Student: A tryptophan sits among the leucines and methionines of this site, on a GIY-YIG domain-containing protein from Luteococcus japonicus.

The target is: MLKDMIITPSLDPDTYGLADLADWSGWIPFLEGTTQAPRHPGVYLIRFSGTIRYVGMARERSGKGIWGRLSKYRSGKAATSGFGEHAMDLALADTEWLMDRIEHLAASGPERTTEWAKLAIDRLNPELSWAVASSGQAAKLLEQQTIARLRPDGLLLNR

The starting minibinder is: MSKKKKKILEEFEKAFAELAAEALKEYKSGQMSPEEIKERLEKLVEKAKPFIESDDDDDDDDDDDDDKRLFLKMMSRFVELLEKLEKKQ

Structure prediction before any mutation:
């Protein structure tokens, strides 16, 4: 059982004990991954600082699937839910980051909240991996199974 | 309807940026008075609150509501930053 394991940095999703759950893609930088993601339902993993920190899922989304969900993060339009909310909370708690943002506003003028949301995600330098599911319902089940495997480590942002 | 709300939110974002810039200038000069800036920020939030908390049925998606909640969260964190900066003076 993985309940006592501290997840160490790895380039391979299999080192997190998830390979029997699904066929996970390799890790790639978050922004790049949001453009390459499959247009199918499934589960996505977000890693930063060498540790999986968030598990998300996407249903069919009218044929957009995982790509459709991640496009919301890419455009800055999901800052109050899911991974986007956690990224924003972490960024706003970082006094140095907030000071840099304020200095930028003083030099360049106001910015939309969507720009702040994108920068908060970029701050983490996150990476993506995903697994396609056969349906939205299968994606939800896979999400639950994945969270259950990772939750004992105590490092997930998921609640 | 969504365009009208986005324009109002842009006005509040502009006001916030101006207050933030003023606070930074005062901090760098060693003359920080966070209570006055905090009062001005609270008045800005009070003016924005009916618009931000309004329960209207937008024809657009939920993204406008996300922007409103994010703005309020950013305002709260800025107040916390001002309090930290004052303690360091």
């Amino acid at each position: 059982m993985l309940k006592d394991m501290i997840i160490t940095p790895s380039l391979d999703p299999d080192t997190y004990g998830l390979a029997d759950l699904a066929d996970w893609s390799g890790w790639i930088p978050f922004l790049e991954g949001t453009t390459q993601a499959p247009r199918h339902p499934g589960v996505y993993l977000i890693r930063f600082s060498g540790t999986i920190r968030y598990v998300g899922m996407a249903r069919e989304r009218s044929g957009k699937g995982i790509w459709g969900r991640l496009s919301k993060y890419r455009s800055g339009k999901a800052a109050t839910s899911g991974f986007g909310e956690h990224a924003m909370d972490l960024a706003l708690a970082d006094t140095e980051w907030l000071m840099d943002r304020i200095e930028h506003l003083a030099a360049s003028g106001p910015e939309r909240t969507t720009e702040w949301a994108k920068l908060a995600i970029d701050r983490l330098n996150p990476e993506l991996s995903w697994a396609v599911a056969s349906s939205g319902q299968a994606a939800k089940l896979l999400e639950q199974q994945t969270i259950a495997r990772l939750r004992p480590d105590g490092l997930l942002l998921n609640r | 309807m969504s365009k009208k709300k986005k324009k109002i939110l842009e006005e509040f974002e502009k006001a916030f940026a101006e207050l933030a810039a003023e606070a930074l200038k005062e901090y760098k000069s060693g003359q920080m008075s966070p209570e006055e800036i905090k009062e001005r920020l609270e008045k800005l939030v009070e003016k924005a609150k009916p618009f931000i908390e309004s329960d209207d049925d937008d024809d657009d998606d939920d993204d406008d509501d996300d922007d409103k909640r994010l703005f309020l969260k950013m305002m709260s964190r800025f107040v916390e930053l001002l309090e930290k900066l004052e303690k360091k003076q």

How do they meet?

Tutor: Binder helices 1 and 3 cover a largely helical, hydrophobic target surface that includes that tryptophan, W116, and is edged by charged residues. Every structure and binding effect here is predicted by computation, not measured. Mutations are always in the binder, and each round is compared with the current lead, initially the starting design.

Student: What does A20E do?

Tutor: Predicted binding is much weaker. A20, in helix 1, rests against target I102, whereas the mutant has no reliable pose. A larger, charged side chain probably suits that hydrophobic spot poorly.

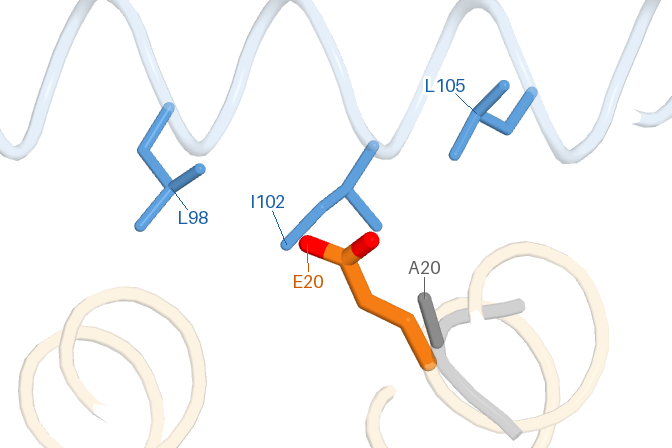
A20E overlaid on the earlier pose near target L98, I102 and L105, with the old side chain gray, the new one orange and target residues blue. Here and below, any dashes link polar atoms that lie close in one sampled model; only those that persist from model to model count as bonds in the text.

Student: And E13T+D63T+M74Q?

Tutor: Predicted affinity decreases sharply, and the pose becomes uncertain. In the lead, E13 and D63 form salt bridges with target R112 and K72, respectively, while M74 lies against target L92, T113 and W116. Losing either charge or the hydrophobic methionine could be responsible.

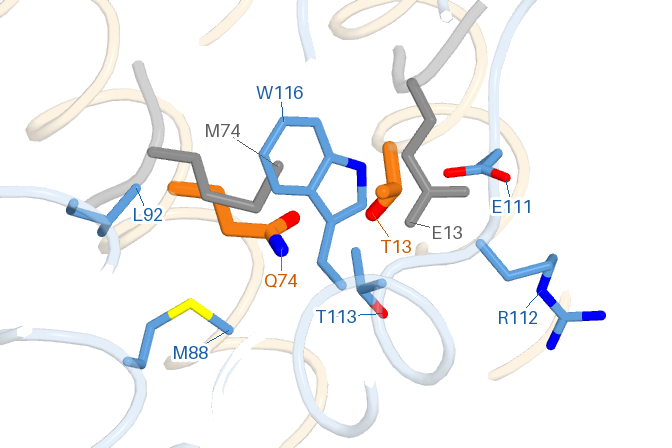
E13T and M74Q near target M88, L92, R112, T113 and W116.

Student: What about L9S+L24V+L70Q?

Tutor: It underperforms badly in silico, with no dependable pose. L9 only grazes target R112, but L24 covers target I102 and E103, and L70 meets target A79, M88 and T113. Shortening L24 or making L70 polar may spoil that packing.

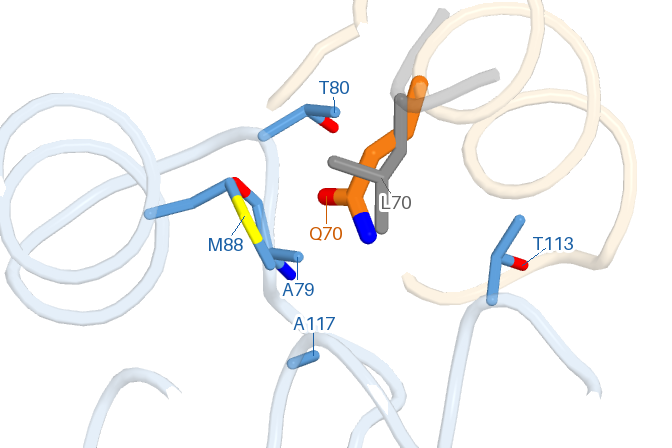
L70Q overlaid on the earlier pose near target A79, M88 and T113.

Student: How does E13L+L70N+K73N fare?

Tutor: Predicted binding is greatly reduced, and the binder cannot be placed with confidence. Besides changing E13 and L70, this removes the charge with which K73, in helix 3, pairs with target E85 and D89. The effects cannot be separated.

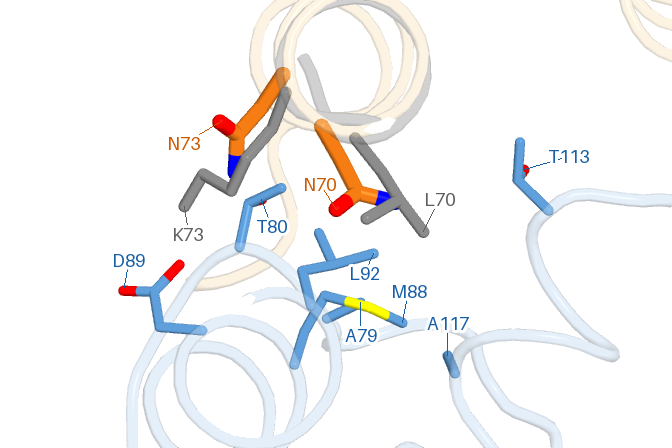
L70N and K73N overlaid on the earlier pose near target M88, D89 and L92.

Student: What happens with L24Q+D61E+M74Q?

Tutor: Predicted affinity falls steeply, leaving no trustworthy pose. D61 sits in a loop without lasting target contact, so the likelier cause is polar glutamine replacing L24 and M74, which face hydrophobic target residues.

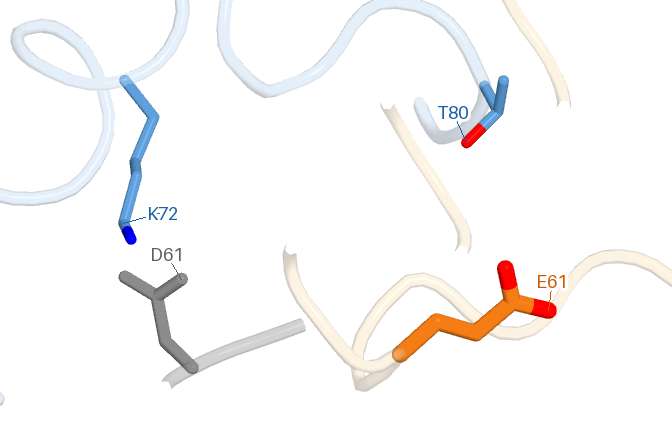
D61E overlaid on the earlier pose near target K72 and T80.

Student: And E13D+A17D?

Tutor: Predicted binding is far weaker, again without a settled pose. A17 nestles against target L105 and P110, an awkward place for a charge. Aspartate at 13 also has less reach toward target R112, and both mutations may destabilize helix 1.

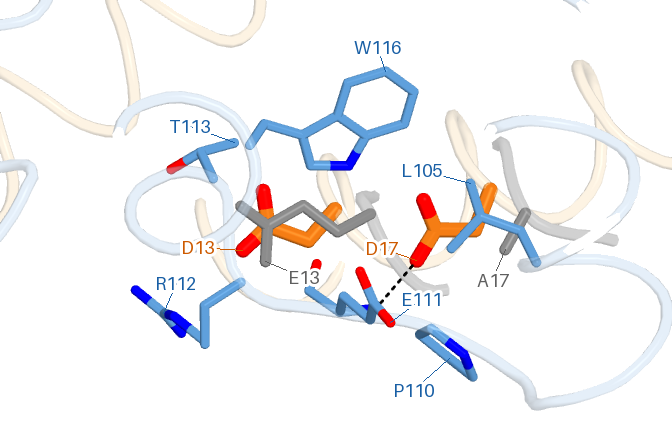
E13D and A17D near target L105, P110, R112 and T113.

Student: What comes of K6H+L85F?

Tutor: A large drop in predicted affinity, and no convincing pose. K6 only brushes target R112, while L85, near the end of helix 3, touches target M99. Phenylalanine might crowd that spot, though it is not tested alone.

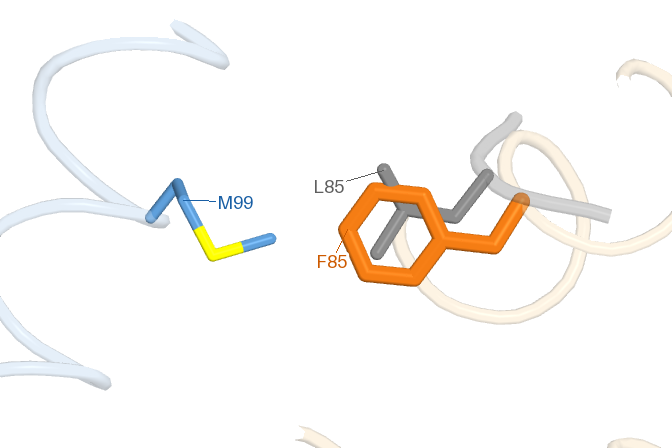
L85F beside target M99.

Student: What about E13Y?

Tutor: It heavily underperforms in silico, with the pose unresolved. In this lead, E13 pairs with target R112 and hydrogen-bonds to the backbone of target T113. Tyrosine lacks the charge, and its ring may be hard to accommodate.

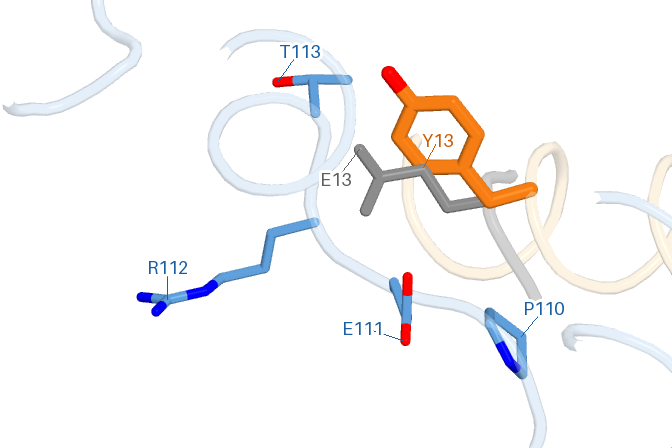
E13Y near target P110, E111, R112 and T113.

Student: And K14L?

Tutor: Predicted binding is improved, making this the current lead. Both lysine and leucine contact target P110, but leucine plausibly offers the proline ring a better nonpolar partner. Further along helix 1, Y27 gains contact with target M99.

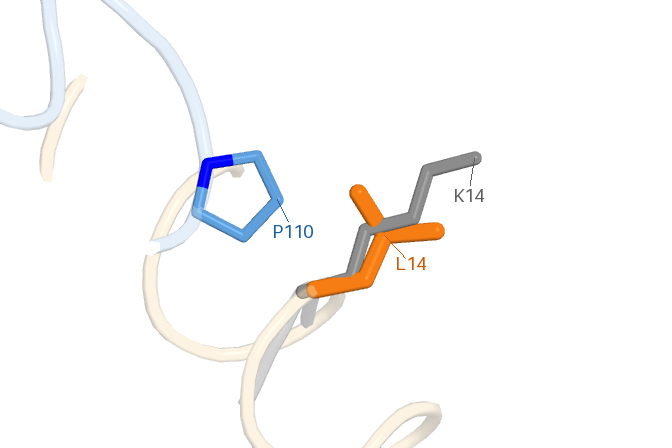
K14L beside target P110.

Student: What does A17Q+P50A do?

Tutor: Predicted binding is greatly reduced. Q17 keeps alanine's contacts with target L105 and P110 and adds a hydrogen bond to the backbone of target E111. Binder K28 gains a salt bridge to target E103, but E13 loses its own to target R112, and F16 and Y27 leave the target. Position 50, in helix 2, has no lasting target contact either way, so the contacts do not identify the cause.

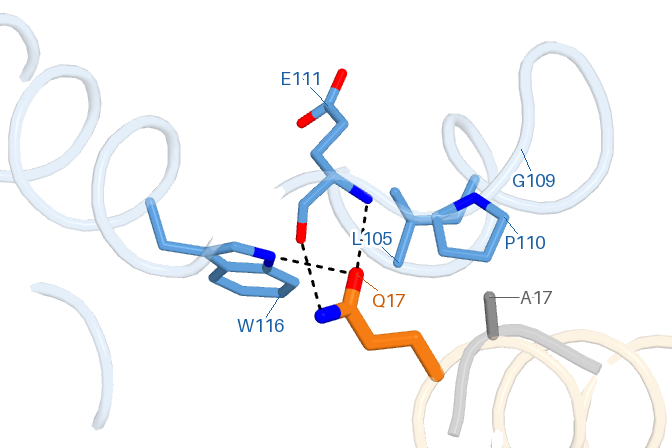
A17Q near target L105, P110, E111 and W116.

Student: How about L24P+Y27L+D63Q?

Tutor: Predicted affinity decreases markedly, and no reliable pose emerges. In the current lead, L24 and Y27 both touch target M99, and D63 pairs with target K72. Proline could disrupt helix 1, although the other mutations may contribute.

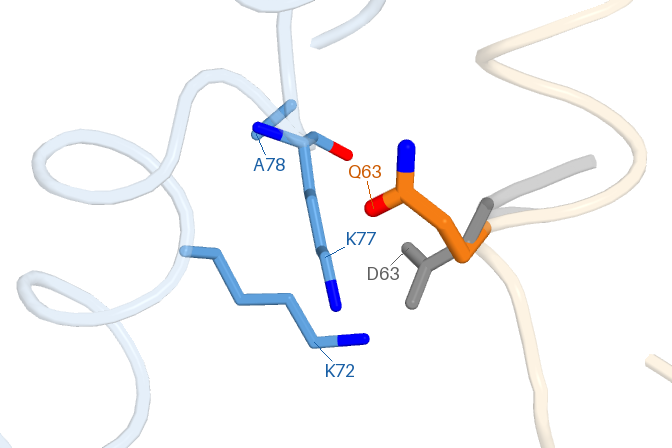
D63Q near target K72, K77 and A78.

Student: And A17Q+D64V+M75V?

Tutor: It outperforms in silico and becomes the current lead. The pose shifts, and Q17 now packs against and hydrogen-bonds to target W116, besides touching target L105 and P110 and bonding to the E111 backbone. Binder E18, A21 and K28 gain contacts with target P110, L105 and E103, respectively, while the E13 salt bridge and the F16 and Y27 contacts disappear.

Positions 64 and 75, in helix 3, have no lasting target contact before or after. Since A17Q appears with opposite outcomes, its companions evidently matter, perhaps by affecting whether glutamine reaches the tryptophan.

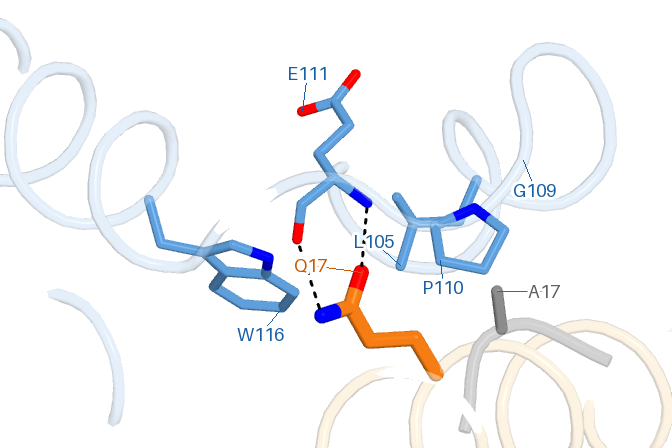
A17Q near target L105, G109, P110, E111 and W116.

Student: What follows from L82I+K84Y?

Tutor: Predicted binding is stronger, so both mutations join the current lead. Y84, late in helix 3, gives up lysine's hydrogen bond to target T95 but still rests against it, perhaps offering a broader surface. Position 82 stays clear of the target, yet could contribute through the binder's own packing.

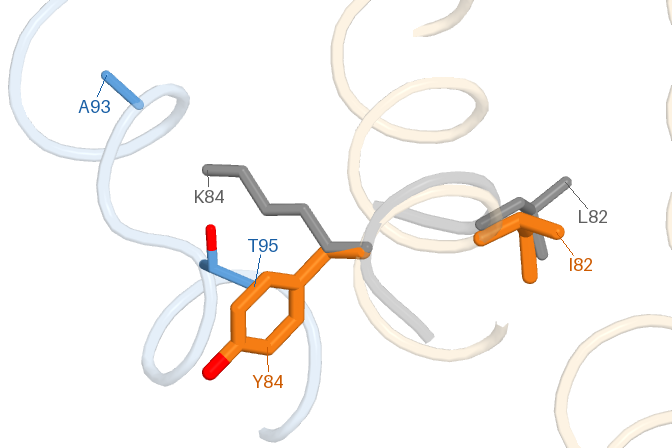
K84Y and L82I near target A93 and T95.

Student: What about E13A+L14V+K28F?

Tutor: Predicted binding is essentially unchanged, and the current lead stays. A13 only grazes target T113, V14 still meets target P110, and F28 trades a salt bridge with target E103 for packing against target M99. E13 already lacks its salt bridge in this pose, which may explain why it can now be replaced.

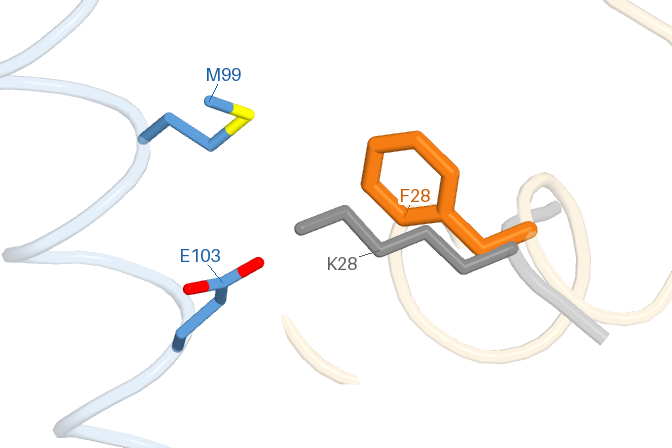
K28F near target M99 and E103.

Student: And R77N?

Tutor: Predicted affinity holds about level, so it is not kept. Arginine, in helix 3, touches target L92 and A93, while asparagine retains only L92, and binder M74 loses its L92 contact. Neither the charge nor those lost contacts seem essential.

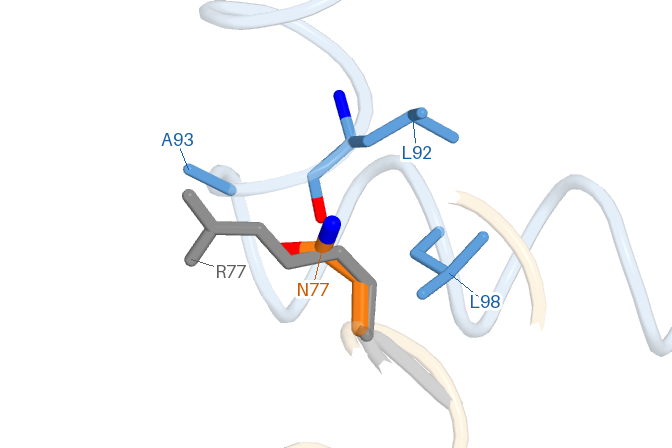
R77N near target L92, A93 and L98.

Student: How does E18M+L24I+L81T fare?

Tutor: Predicted binding is much weaker. M18 still touches target P110, and I24 keeps target I102 while exchanging E103 for M99. T81 keeps target M99 but contacts T95 instead of L98. A smaller, more polar residue may cover that hydrophobic patch poorly, though no mutation is isolated.

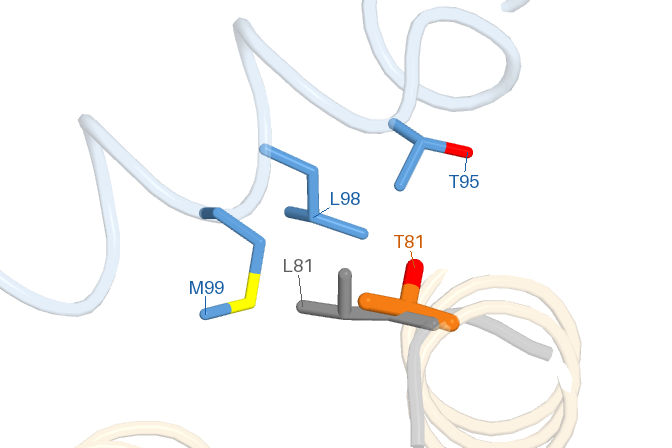
L81T near target T95, L98 and M99.

Student: What does K7E+D67L do?

Tutor: It underperforms in silico. Neither original residue has a lasting target contact; E7 adds none, and L67 merely brushes target T113. Binder A21 loses target L105, while K28 gains packing with target E103 and R69 bonds to the target T80 backbone. These mixed changes do not clearly explain the decline.

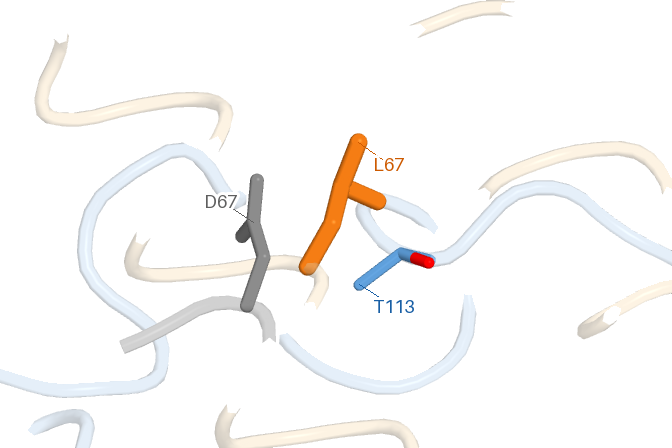
D67L beside target T113.

Student: And L14F+E18D+F78S?

Tutor: Predicted affinity decreases greatly. F14 spreads from target P110 onto E111 and R112, D18 keeps P110, and binder E10 and D67 gain polar contacts. However, S78, in helix 3, loses phenylalanine's contact with target I102, and M74 leaves target L92. Lost hydrophobic packing may outweigh the gains at the edge.

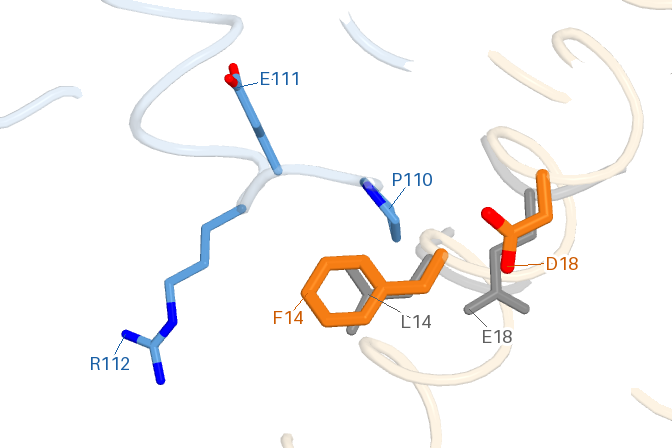
L14F and E18D near target P110, E111 and R112.

Student: Which design is best overall?

Tutor: The one carrying K14L+A17Q+D64V+M75V+L82I+K84Y. Its predicted binding is far stronger than the starting design's, and its interface is confidently modelled.

Its sequence is: MSKKKKKILEEFELAFQELAAEALKEYKSGQMSPEEIKERLEKLVEKAKPFIESDDDDDDDDDVDDDKRLFLKMVSRFVELIEYLEKKQ

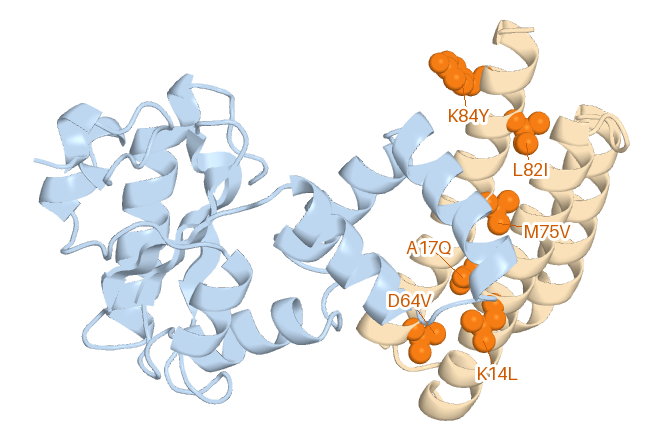
The final complex, with the target pale blue, the binder pale orange and side chains that differ from the start as orange spheres.

Student: So what does this target want from a binder?

Tutor: The predictions favor hydrophobic coverage from both helices. Binder A20, L24 and F78 surround target I102, L70 and M74 cover target M88, L92 and W116, and L81 and L85 meet target L98 and M99. Target P110 suits an aliphatic residue at binder position 14.

In the preferred model, binder Q17 hydrogen-bonds to target W116 and the E111 backbone, though its value depends on the accompanying mutations. Binder K73 pairs with target E85 and D89, D66 bonds to target T80, and Y84 lies against target T95. Binder positions 13, 28 and 77 appear more forgiving in this pose.

The predictions argue against an acid at binder position 20 and, less directly, against an acid at 17, proline at 24, or polar replacements at 24, 70, 74, 78 and 81. Apart from position 20, these warnings rest on combined mutations, so they apply more firmly to the hydrophobic patch as a whole than to any one residue.